Computational notebook: a nanobody against alpha-ribazole phosphatase

The target was alpha-ribazole phosphatase from Eubacteriales, possibly a single domain of it, an enzyme of cobalamin (vitamin B12) synthesis. The binder was a 115-residue nanobody. Structures and outcomes alike were computed: the rankings reflect how good each interface was predicted to be, and no experiment stands behind them.

Target sequence: MMIYLVRHGEIDTGKSKRYIGQVDLPLTSTGIEQTMKLRDRLAGVKLAGIYCSDLNRSFITAKIIALAHQISPVASVDLREISLGEWEGRSFEEIRRNFPVEFARRGANLAGYVPTGGESFADFSDRIMAAFNRLVAGTDGDLLFVGHAGVNRAIISHLLGMPLNNIFQICQDYACLNILCRDLCRDKERYRLKLLNSTEHLEF

Starting binder, the first current lead: QVQLQESGGGLVQAGGSLRLSCAVSGITVGSSSMYWYRQAPGKQRELVAIILTSGTTLYADSAKGRFTISRDNTKNTVYLQMDNLKPEDTAVYYCNAKHDHREYWGQGTQVTVSS

Folding the sequences together gives this model.
């Protein structure tokens, strides 16, 4: 079983890096173009399912890819990006400058820290892995997940046994492709990472 | 309450044309991405055309060059102009939208293309 895991196309986060989380930002015109190149790269793949979040950047990316396939994408709220609560929409520099204690606490314990109104990476990873495992078990054949950077990092880090505090060591560029191979060996489920953060389709 | 109502289907000879309409209420057509799907007998429902809020249009390969999605914001209606119809275009056609994290579907309109 092959599992294709992509990140949505480019969104506009403003002049400086921002905590986006579940803010429902649209794809840019560049993000649409990137997604069409993803569609073309995946057009020859036989898919049994296309899954995405209900955030528009993921949903529209999934719809554009689906133009090359004879299946409808299925959106799930359980595949949403991490909720960052009251940090959402604020710049990285604003939080570092104005809330330095909270910023440092999250940096020291990325897995356990909970922004007010949000999720820890541990709770987020549990939510994502529960959804991922349910959808994989419920589908016979190759799958596409149109995820978010955090979602893809959570899946890859879990399957590779990486500590959650290291999750940002996994690069996930806009419209990147990752490929997992799922095998059942002696009744044990085994995943192998076949491709990580490929953007070669964006280069022509 | 979001409602989608398709119309304009029917029987047409191969090479002919039809224009499907999707009357929308409960949302503004220009503020949501709009989709046309079709489902042929014994097949899964497939996406045919997209119109994004920007006005950008995208098509499945089977429809490209023959079908045109458009919208009229004053009538709150989405259209699918289908030209050079082929027997394989025979299907129930569905209008689809997403609003407030929910998908909405019309009841569908039958298009039948005779050889």
């Amino acid at each position: 079983m092959m599992i294709y895991l992509v990140r949505h196309g480019e969104i506009d986060t403003g002049k400086s890096k921002r905590y986006i989380g579940q803010v429902d930002l649209p794809l840019t015109s560049t993000g649409i173009e990137q997604t069409m190149k993803l569609r073309d790269r995946l057009a020859g793949v036989k898919l049994a399912g296309i899954y995405c979040s209900d955030l528009n950047r993921s949903f529209i990316t999934a719809k554009i890819i689906a133009l090359a396939h004879q299946i409808s994408p299925v959106a799930s709220v359980d595949l949403r990006e991490i909720s960052l609560g009251e940090w959402e929409g604020r710049s990285f520099e604003e939080i570092r400058r104005n809330f330095p204690v909270e910023f440092a606490r999250r940096g020291a314990n990325l897995a356990g820290y909970v922004p007010t109104g949000g999720e820890s990476f541990a709770d987020f990873s549990d939510r994502i892995m529960a959804a991922f495992n349910r959808l994989v078990a419920g589908t016979d054949g190759d799958l596409l997940f149109v995820g978010h950077a955090g979602v893809n990092r959570a899946i890859i880090s879990h399957l590779l046994g990486m500590p959650l505090n290291n999750i940002f060591q996994i690069c996930q560029d806009y419209a990147c492709l990752n490929i997992l191979c799922r095998d059942l060996c002696r009744d044990k489920e085994r995943y192998r990472l076949k491709l990580l953060n490929s953007t070669e389709h964006l280069e022509f | 309450q979001v409602q989608l109502q398709e119309s304009g289907g029917g029987l047409v000879q191969a090479g002919g044309s039809l224009r499907l309409s999707c009357a929308v209420s409960g949302i503004t057509v220009g503020s949501s991405s709009m989709y046309w799907y079709r489902q042929a007998p014994g097949k899964q429902r497939e996406l045919v055309a997209i119109i994004l809020t920007s006005g950008t249009t995208l098509y499945a390969d089977s429809a490209k060059g023959r079908f045109t999605i458009s919208r009229d914001n004053t009538k709150n209606t989405v259209y699918l102009q289908m030209d050079n119809l082929k027997p394989e275009d025979t299907a129930v056609y569905y209008c689809n939208a997403k609003h407030d994290h929910r998908e909405y579907w019309g009841q569908g309109t039958q298009v039948t293309v005779s050889s």

Residues are numbered sequentially along each chain, not by an antibody scheme. The site posed a mixed chemical problem. Target residues I32, M36, F59, I60, I64 and L67 offered a greasy helical surface, but K63 put a positive charge in its midst, and D24, D54, R39 and R80 added charge around it. A binder had to cover the grease and still satisfy the charges. In the starting model, binder residues I50, L52 and L58 (CDR2) lay on the greasy part, Y35 (CDR1) sat against F59 and K63, and E103 (CDR3) paired its negative charge with K63. K98 and H101, also in CDR3, reached the D54 side.

Variant 1. The swap was Y35K, in CDR1. It was predicted to bind far more weakly, and the current lead stayed. Y35 had rested against target F59 and K63; no reliable placement was obtained for K35. Lysine lacks the aromatic ring and brings a positive charge towards K63, a likely source of repulsion.

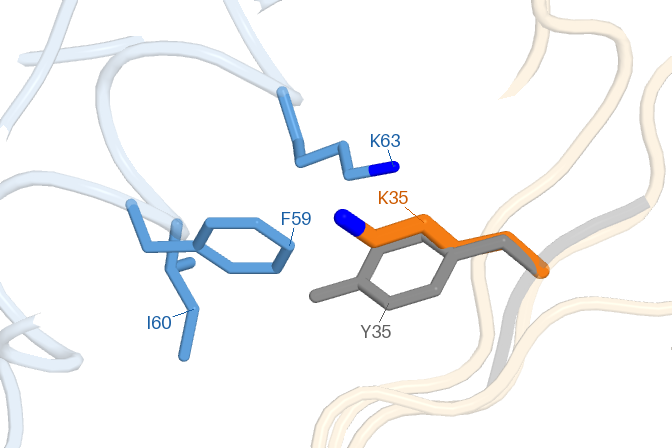
Close-up of Y35K near target residues F59, I60 and K63, with the old side chain gray, the new one orange and the target blue. Throughout, dashed lines are the polar contacts of just the one model drawn; a bond that most other predictions lack is treated as absent in the text.

Variant 2. Y35Q came together with Y59W in CDR2. The pair ranked far worse, so the lead was unchanged. Glutamine is uncharged but polar and has no ring to set against F59, which may have hurt. Y59 had only grazed target R39 and L67. Neither new side chain could be placed with confidence, and the two effects cannot be separated.

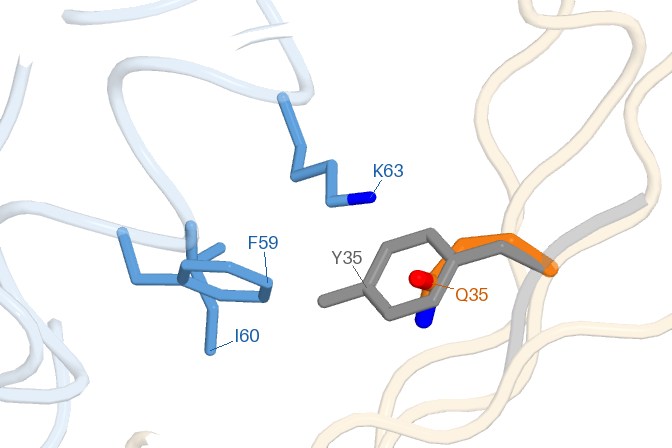
Close-up of Y35Q near target residues F59, I60 and K63.

Variant 3. Here Y35R was joined by Y59G. The modelled interface deteriorated severely, and the lead was kept. Arginine, like lysine, would bring positive charge towards K63 in place of a neutral ring. Glycine removed the whole side chain at 59, where contact had been slight. The model gave no trustworthy contacts for either, so their shares of the loss remain unknown.

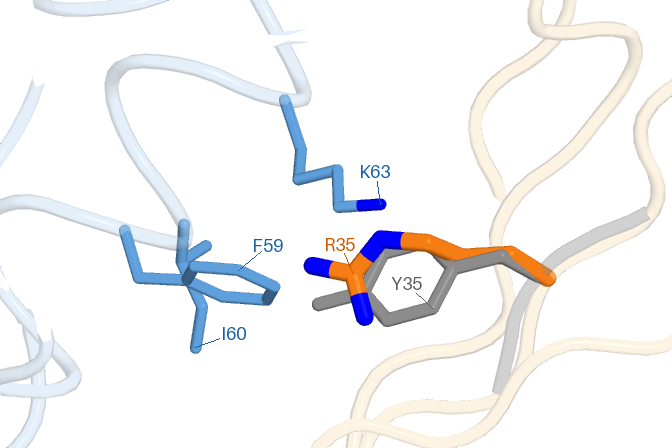
Close-up of Y35R near target residues F59, I60 and K63.

Variant 4. Two swaps, Y35D and L52R, were made at once. Binding was predicted to weaken greatly; the lead stood. D35 had the opposite charge to K63, yet that did not rescue the pair. L52 had covered target I32, and arginine would place a charge against that greasy side chain, a plausible cost. With the new contacts unresolved, the blame cannot be divided.

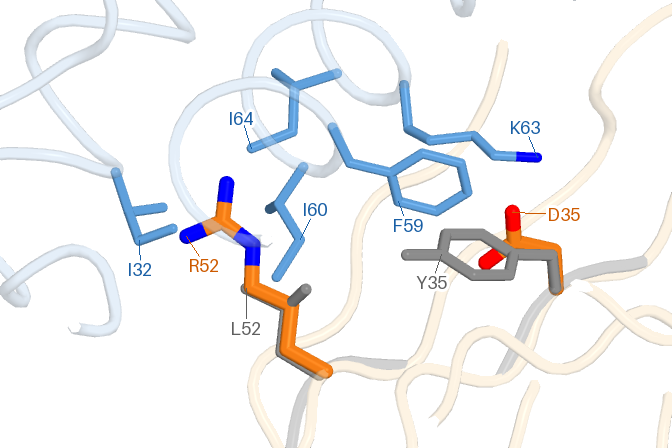
Close-up of Y35D and L52R near target residues I32, F59, I60, K63 and I64.

Variant 5. Y59I was combined with E103Y, in CDR3. This variant ranked far worse than the current lead, which was retained. E103 had touched F59 and formed a salt bridge with K63; tyrosine has no negative charge to keep that bridge, which probably mattered. What I59 contributed is unclear, and neither residue settled into a dependable modelled position.

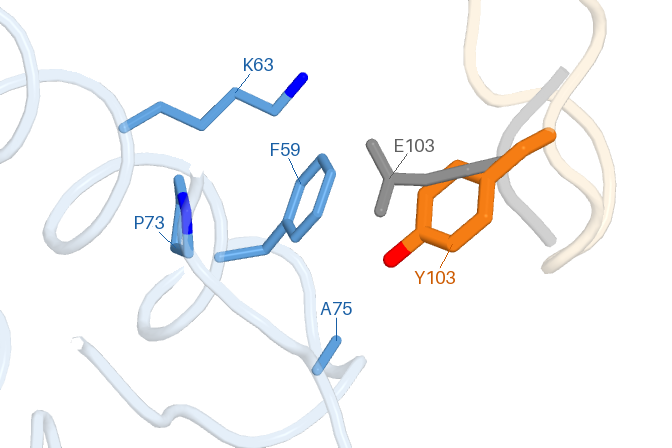
Close-up of E103Y near target residues F59, K63, P73 and A75.

Variant 6. The swaps were H101F and E103D, both in CDR3. Predicted binding was much weaker, and the lead did not change. H101 had sat against D24 and D54 and hydrogen-bonded to the backbone of D54; phenylalanine's side chain cannot make such a bond. D103 kept the negative charge on a shorter side chain. No firm pose emerged, so either swap could have been responsible.

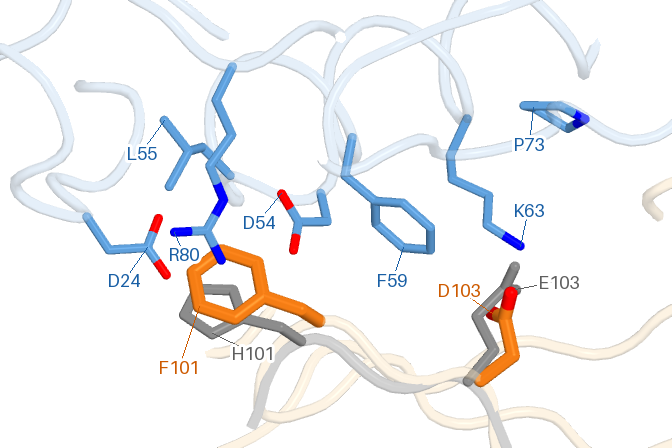
Close-up of H101F and E103D near target residues D24, D54, L55, F59, K63, P73 and R80.

Variant 7. L58V and Y59N, neighbours in CDR2, were changed together. The variant ranked worse, though not drastically so, and the lead remained. L58 had covered M36 and I64, whereas V58 touched L67 instead. Valine is smaller, which may explain the lost cover. N59 brushed R39 and L67 just as Y59 had, so contacts there gave no explanation.

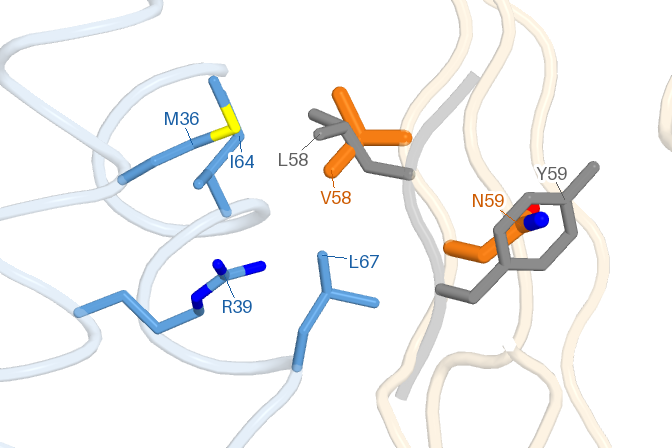
Close-up of L58V and Y59N near target residues M36, R39, I64 and L67.

Variant 8. L58F was paired with H101Y. The modelled interface became far worse, leaving the lead in place. Phenylalanine is greasy like leucine but bulkier, and may not have fitted beside M36 and I64. Tyrosine at 101 replaced the residue that had engaged D24 and D54. Neither new side chain had a credible position, and the pair does not show which swap did the damage.

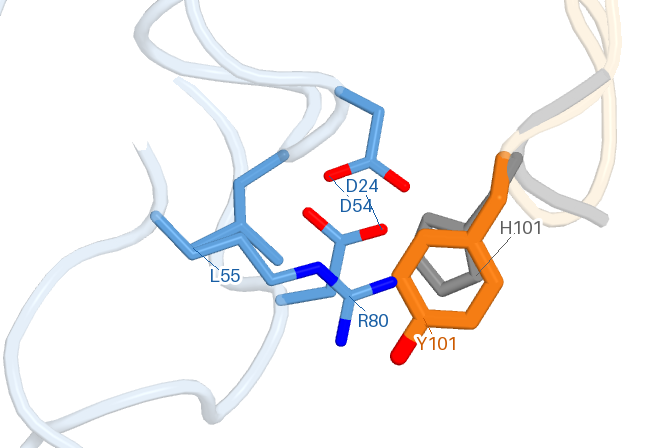
Close-up of H101Y near target residues D24, D54, L55 and R80.

Variant 9. Both L52 and L58 were cut back to alanine: L52A and L58A. The result was predicted to bind more weakly, and the lead held. A52 made only slight contact with I32 and I60, and A58 with M36 and L67. Binder T56 newly covered I32, and the backbone of Y59 hydrogen-bonded to R39, but these gains did not make up the difference. Lost greasy surface is the likely reason.

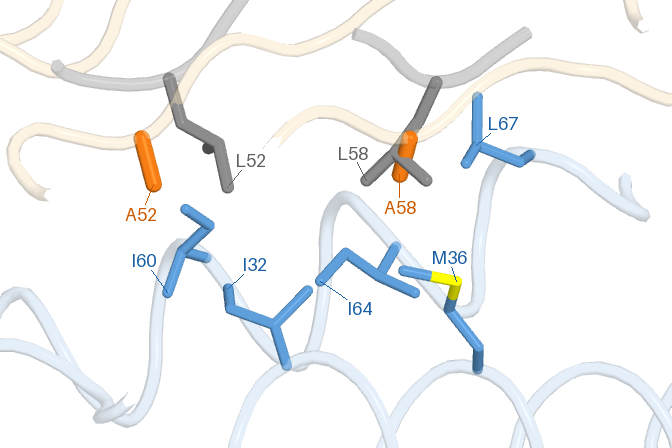
Close-up of L52A and L58A near target residues I32, M36, I60, I64 and L67.

Variant 10. S33A in CDR1 accompanied I50S in CDR2. It ranked far worse; the lead was untouched. I50 had lain across K63, I64 and L67, and serine is both smaller and polar, a poor match for the greasy pair. S33 had only slight contact with I60. The contacts of A33 and S50 were not resolved, and the swaps were not separated.

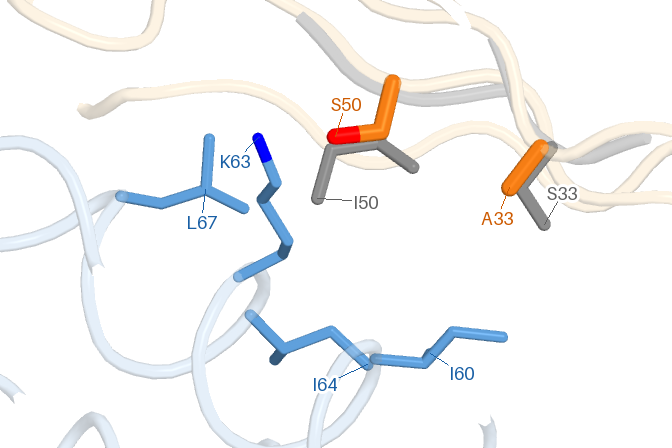
Close-up of S33A and I50S near target residues I60, K63, I64 and L67.

Variant 11. S33R was made alone. Binding was predicted to be much weaker, so the lead carried on. The small serine had lightly met target I60. Arginine is long and charged, and probably suited that greasy neighbour badly, although its modelled placement was too uncertain to show how.

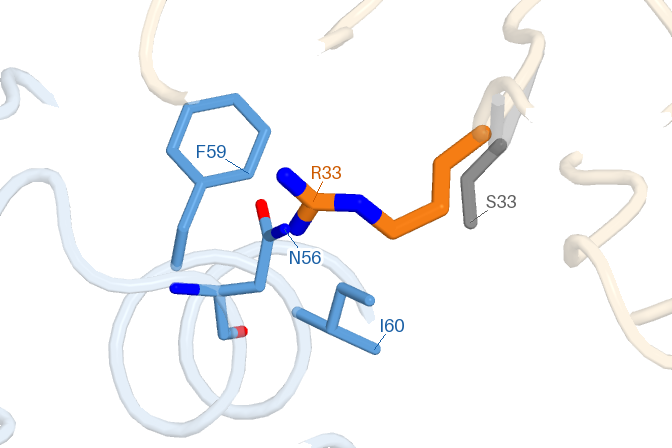
Close-up of S33R near target residues N56, F59 and I60.

Variant 12. Y35F and L58I were swapped in together. This variant ranked better and became the current lead. F35 kept the contacts with F59 and K63 and added I60; I58 kept M36 and I64 and added L67. Both side chains were greasy and close in size to those they replaced, which suits these neighbours. The pair earned the gain jointly.

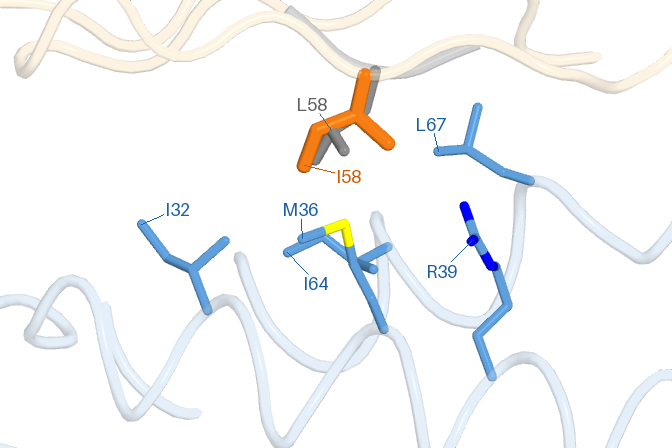
Close-up of L58I near target residues I32, M36, R39, I64 and L67.

Variant 13. K98I was a single swap in CDR3. The modelled interface improved, and this variant took over as the lead. K98 had touched F59 and hydrogen-bonded to the backbone of D54. I98 gave up that bond and lay against F59 and K63, while F35 lost its contact with F59. A greasy side chain probably suited F59 better than a charged one.

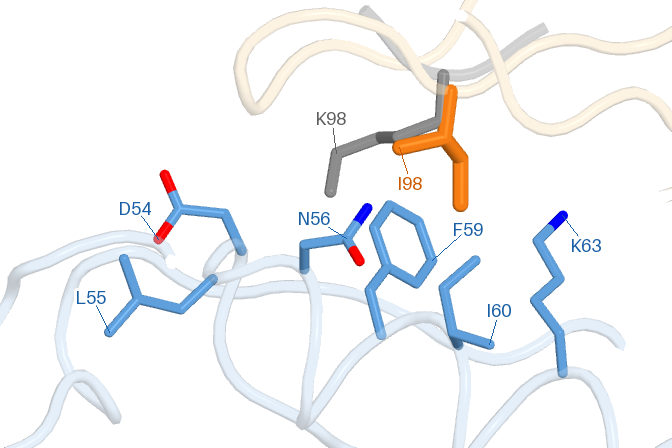
Close-up of K98I near target residues D54, L55, N56, F59, I60 and K63.

Variant 14. I98F and H99Y were adjacent swaps. Together they were predicted to strengthen binding, and the variant became the new lead. F98 met N56 and F59, and F35 regained its contact with F59. An aromatic ring beside F59 plausibly helped. Neither H99 nor Y99 had a steady contact with the target, so the contacts do not reveal what that swap did.

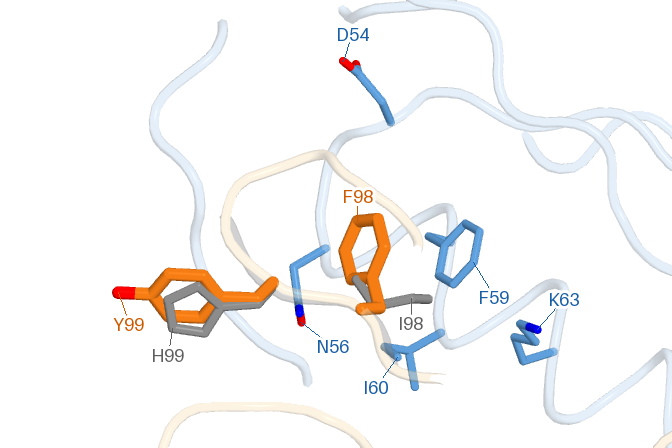
Close-up of I98F and H99Y near target residues D54, N56, F59, I60 and K63.

Variant 15. F98K arrived with E103D. The combination ranked far worse, and the lead was kept. K98 regained the hydrogen bond to the backbone of D54 and touched D54 and F59. H101 gained hydrogen bonds to D54 and R80 but lost D24. D103, however, only skimmed F59 and no longer bridged to K63, perhaps because aspartate is shorter. The new polar bonds did not compensate.

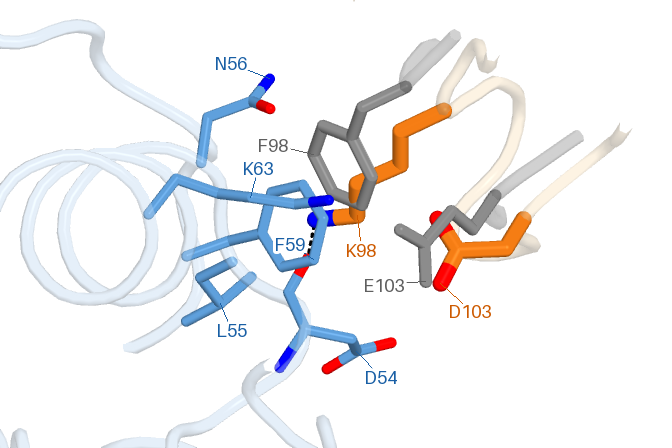
Close-up of F98K and E103D near target residues D54, L55, N56, F59 and K63.

Variant 16. L52W stood alone. Predicted binding was far weaker, and the lead stayed. L52 had covered I32 and I60; W52 kept I60 but turned to P26 and L27, with a hydrogen bond to the backbone of L27. The whole pose shifted. F35 lost F59 and K63 while gaining I60, and L47 lost K63. S33 gained a hydrogen bond to N56, and Y37 a contact with K63. Tryptophan was probably too bulky for the old arrangement.

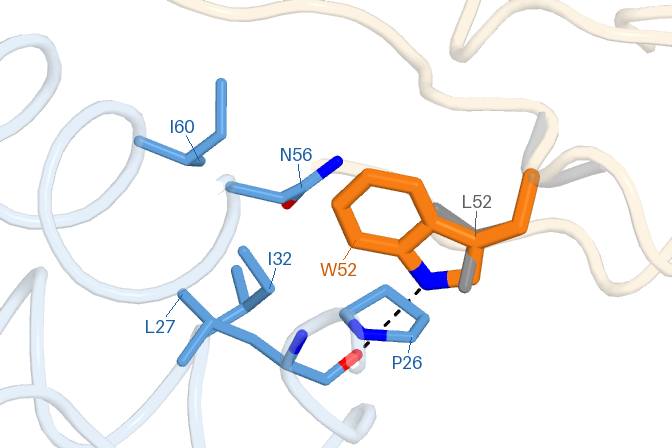
Close-up of L52W near target residues P26, L27, I32, N56 and I60.

Variant 17. I58Y and H101L were combined. The variant ranked far worse, and the lead did not move. I58 had covered M36, I64 and L67, where tyrosine is larger and more polar. H101 had engaged D24 and D54, where leucine cannot hydrogen-bond through its side chain. No dependable contacts were modelled for either, so the cause stays shared.

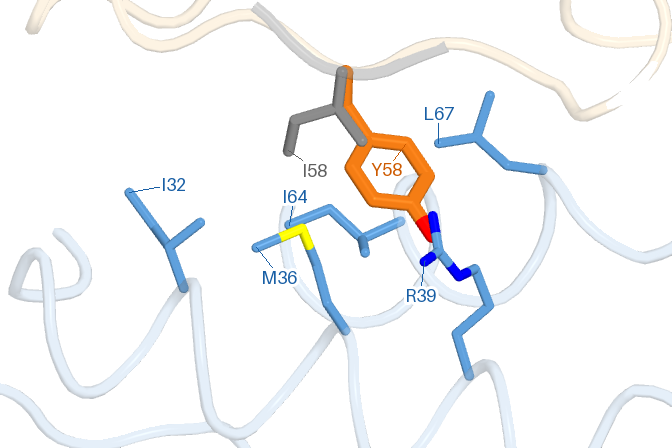
Close-up of I58Y near target residues I32, M36, R39, I64 and L67.

The overall best was therefore variant 14, carrying Y35F, L58I, K98F and H99Y relative to the start. It ranked far better than the starting design, with a confident predicted interface.

Final binder: QVQLQESGGGLVQAGGSLRLSCAVSGITVGSSSMFWYRQAPGKQRELVAIILTSGTTIYADSAKGRFTISRDNTKNTVYLQMDNLKPEDTAVYYCNAFYDHREYWGQGTQVTVSS

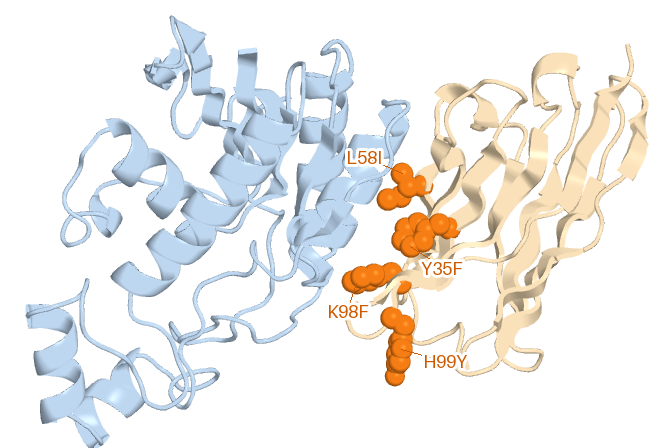
The whole final complex, with the target pale blue, the binder pale orange and the side chains that differ from the start shown as orange spheres.

What this target wants, as far as the predictions go, is a greasy binder surface with a few well-placed polar contacts. Position 35 favored an aromatic side chain against F59 and K63: phenylalanine was in a winning pair, lysine failed alone, and glutamine, arginine and aspartate failed in pairs. Position 98 favored grease beside F59, with isoleucine better than lysine on its own and phenylalanine better still alongside H99Y.

In CDR2, the predictions favored medium-sized greasy side chains. Isoleucine at 58 was in a winning pair, while valine, alanine, phenylalanine and tyrosine all sat in losing ones. Leucine at 52 outranked tryptophan directly; alanine and arginine lost in company. I50 covered K63, I64 and L67, and its one replacement, serine, lost in a pair. At 33, small serine was favored over arginine.

For the charges, E103 is best kept to pair with K63, and H101 to engage D24 and D54. Every replacement at either position ranked far worse, but always beside another swap, so that advice is provisional. So is any view of position 59, whose swaps never stood alone. Framework residues Y37 and L47 also met K63 in the final model, but were never varied. The things to avoid are positive charge near K63 at position 35, undersized or bulky CDR2 side chains, and polar gains bought by giving up greasy cover or the bridge to K63.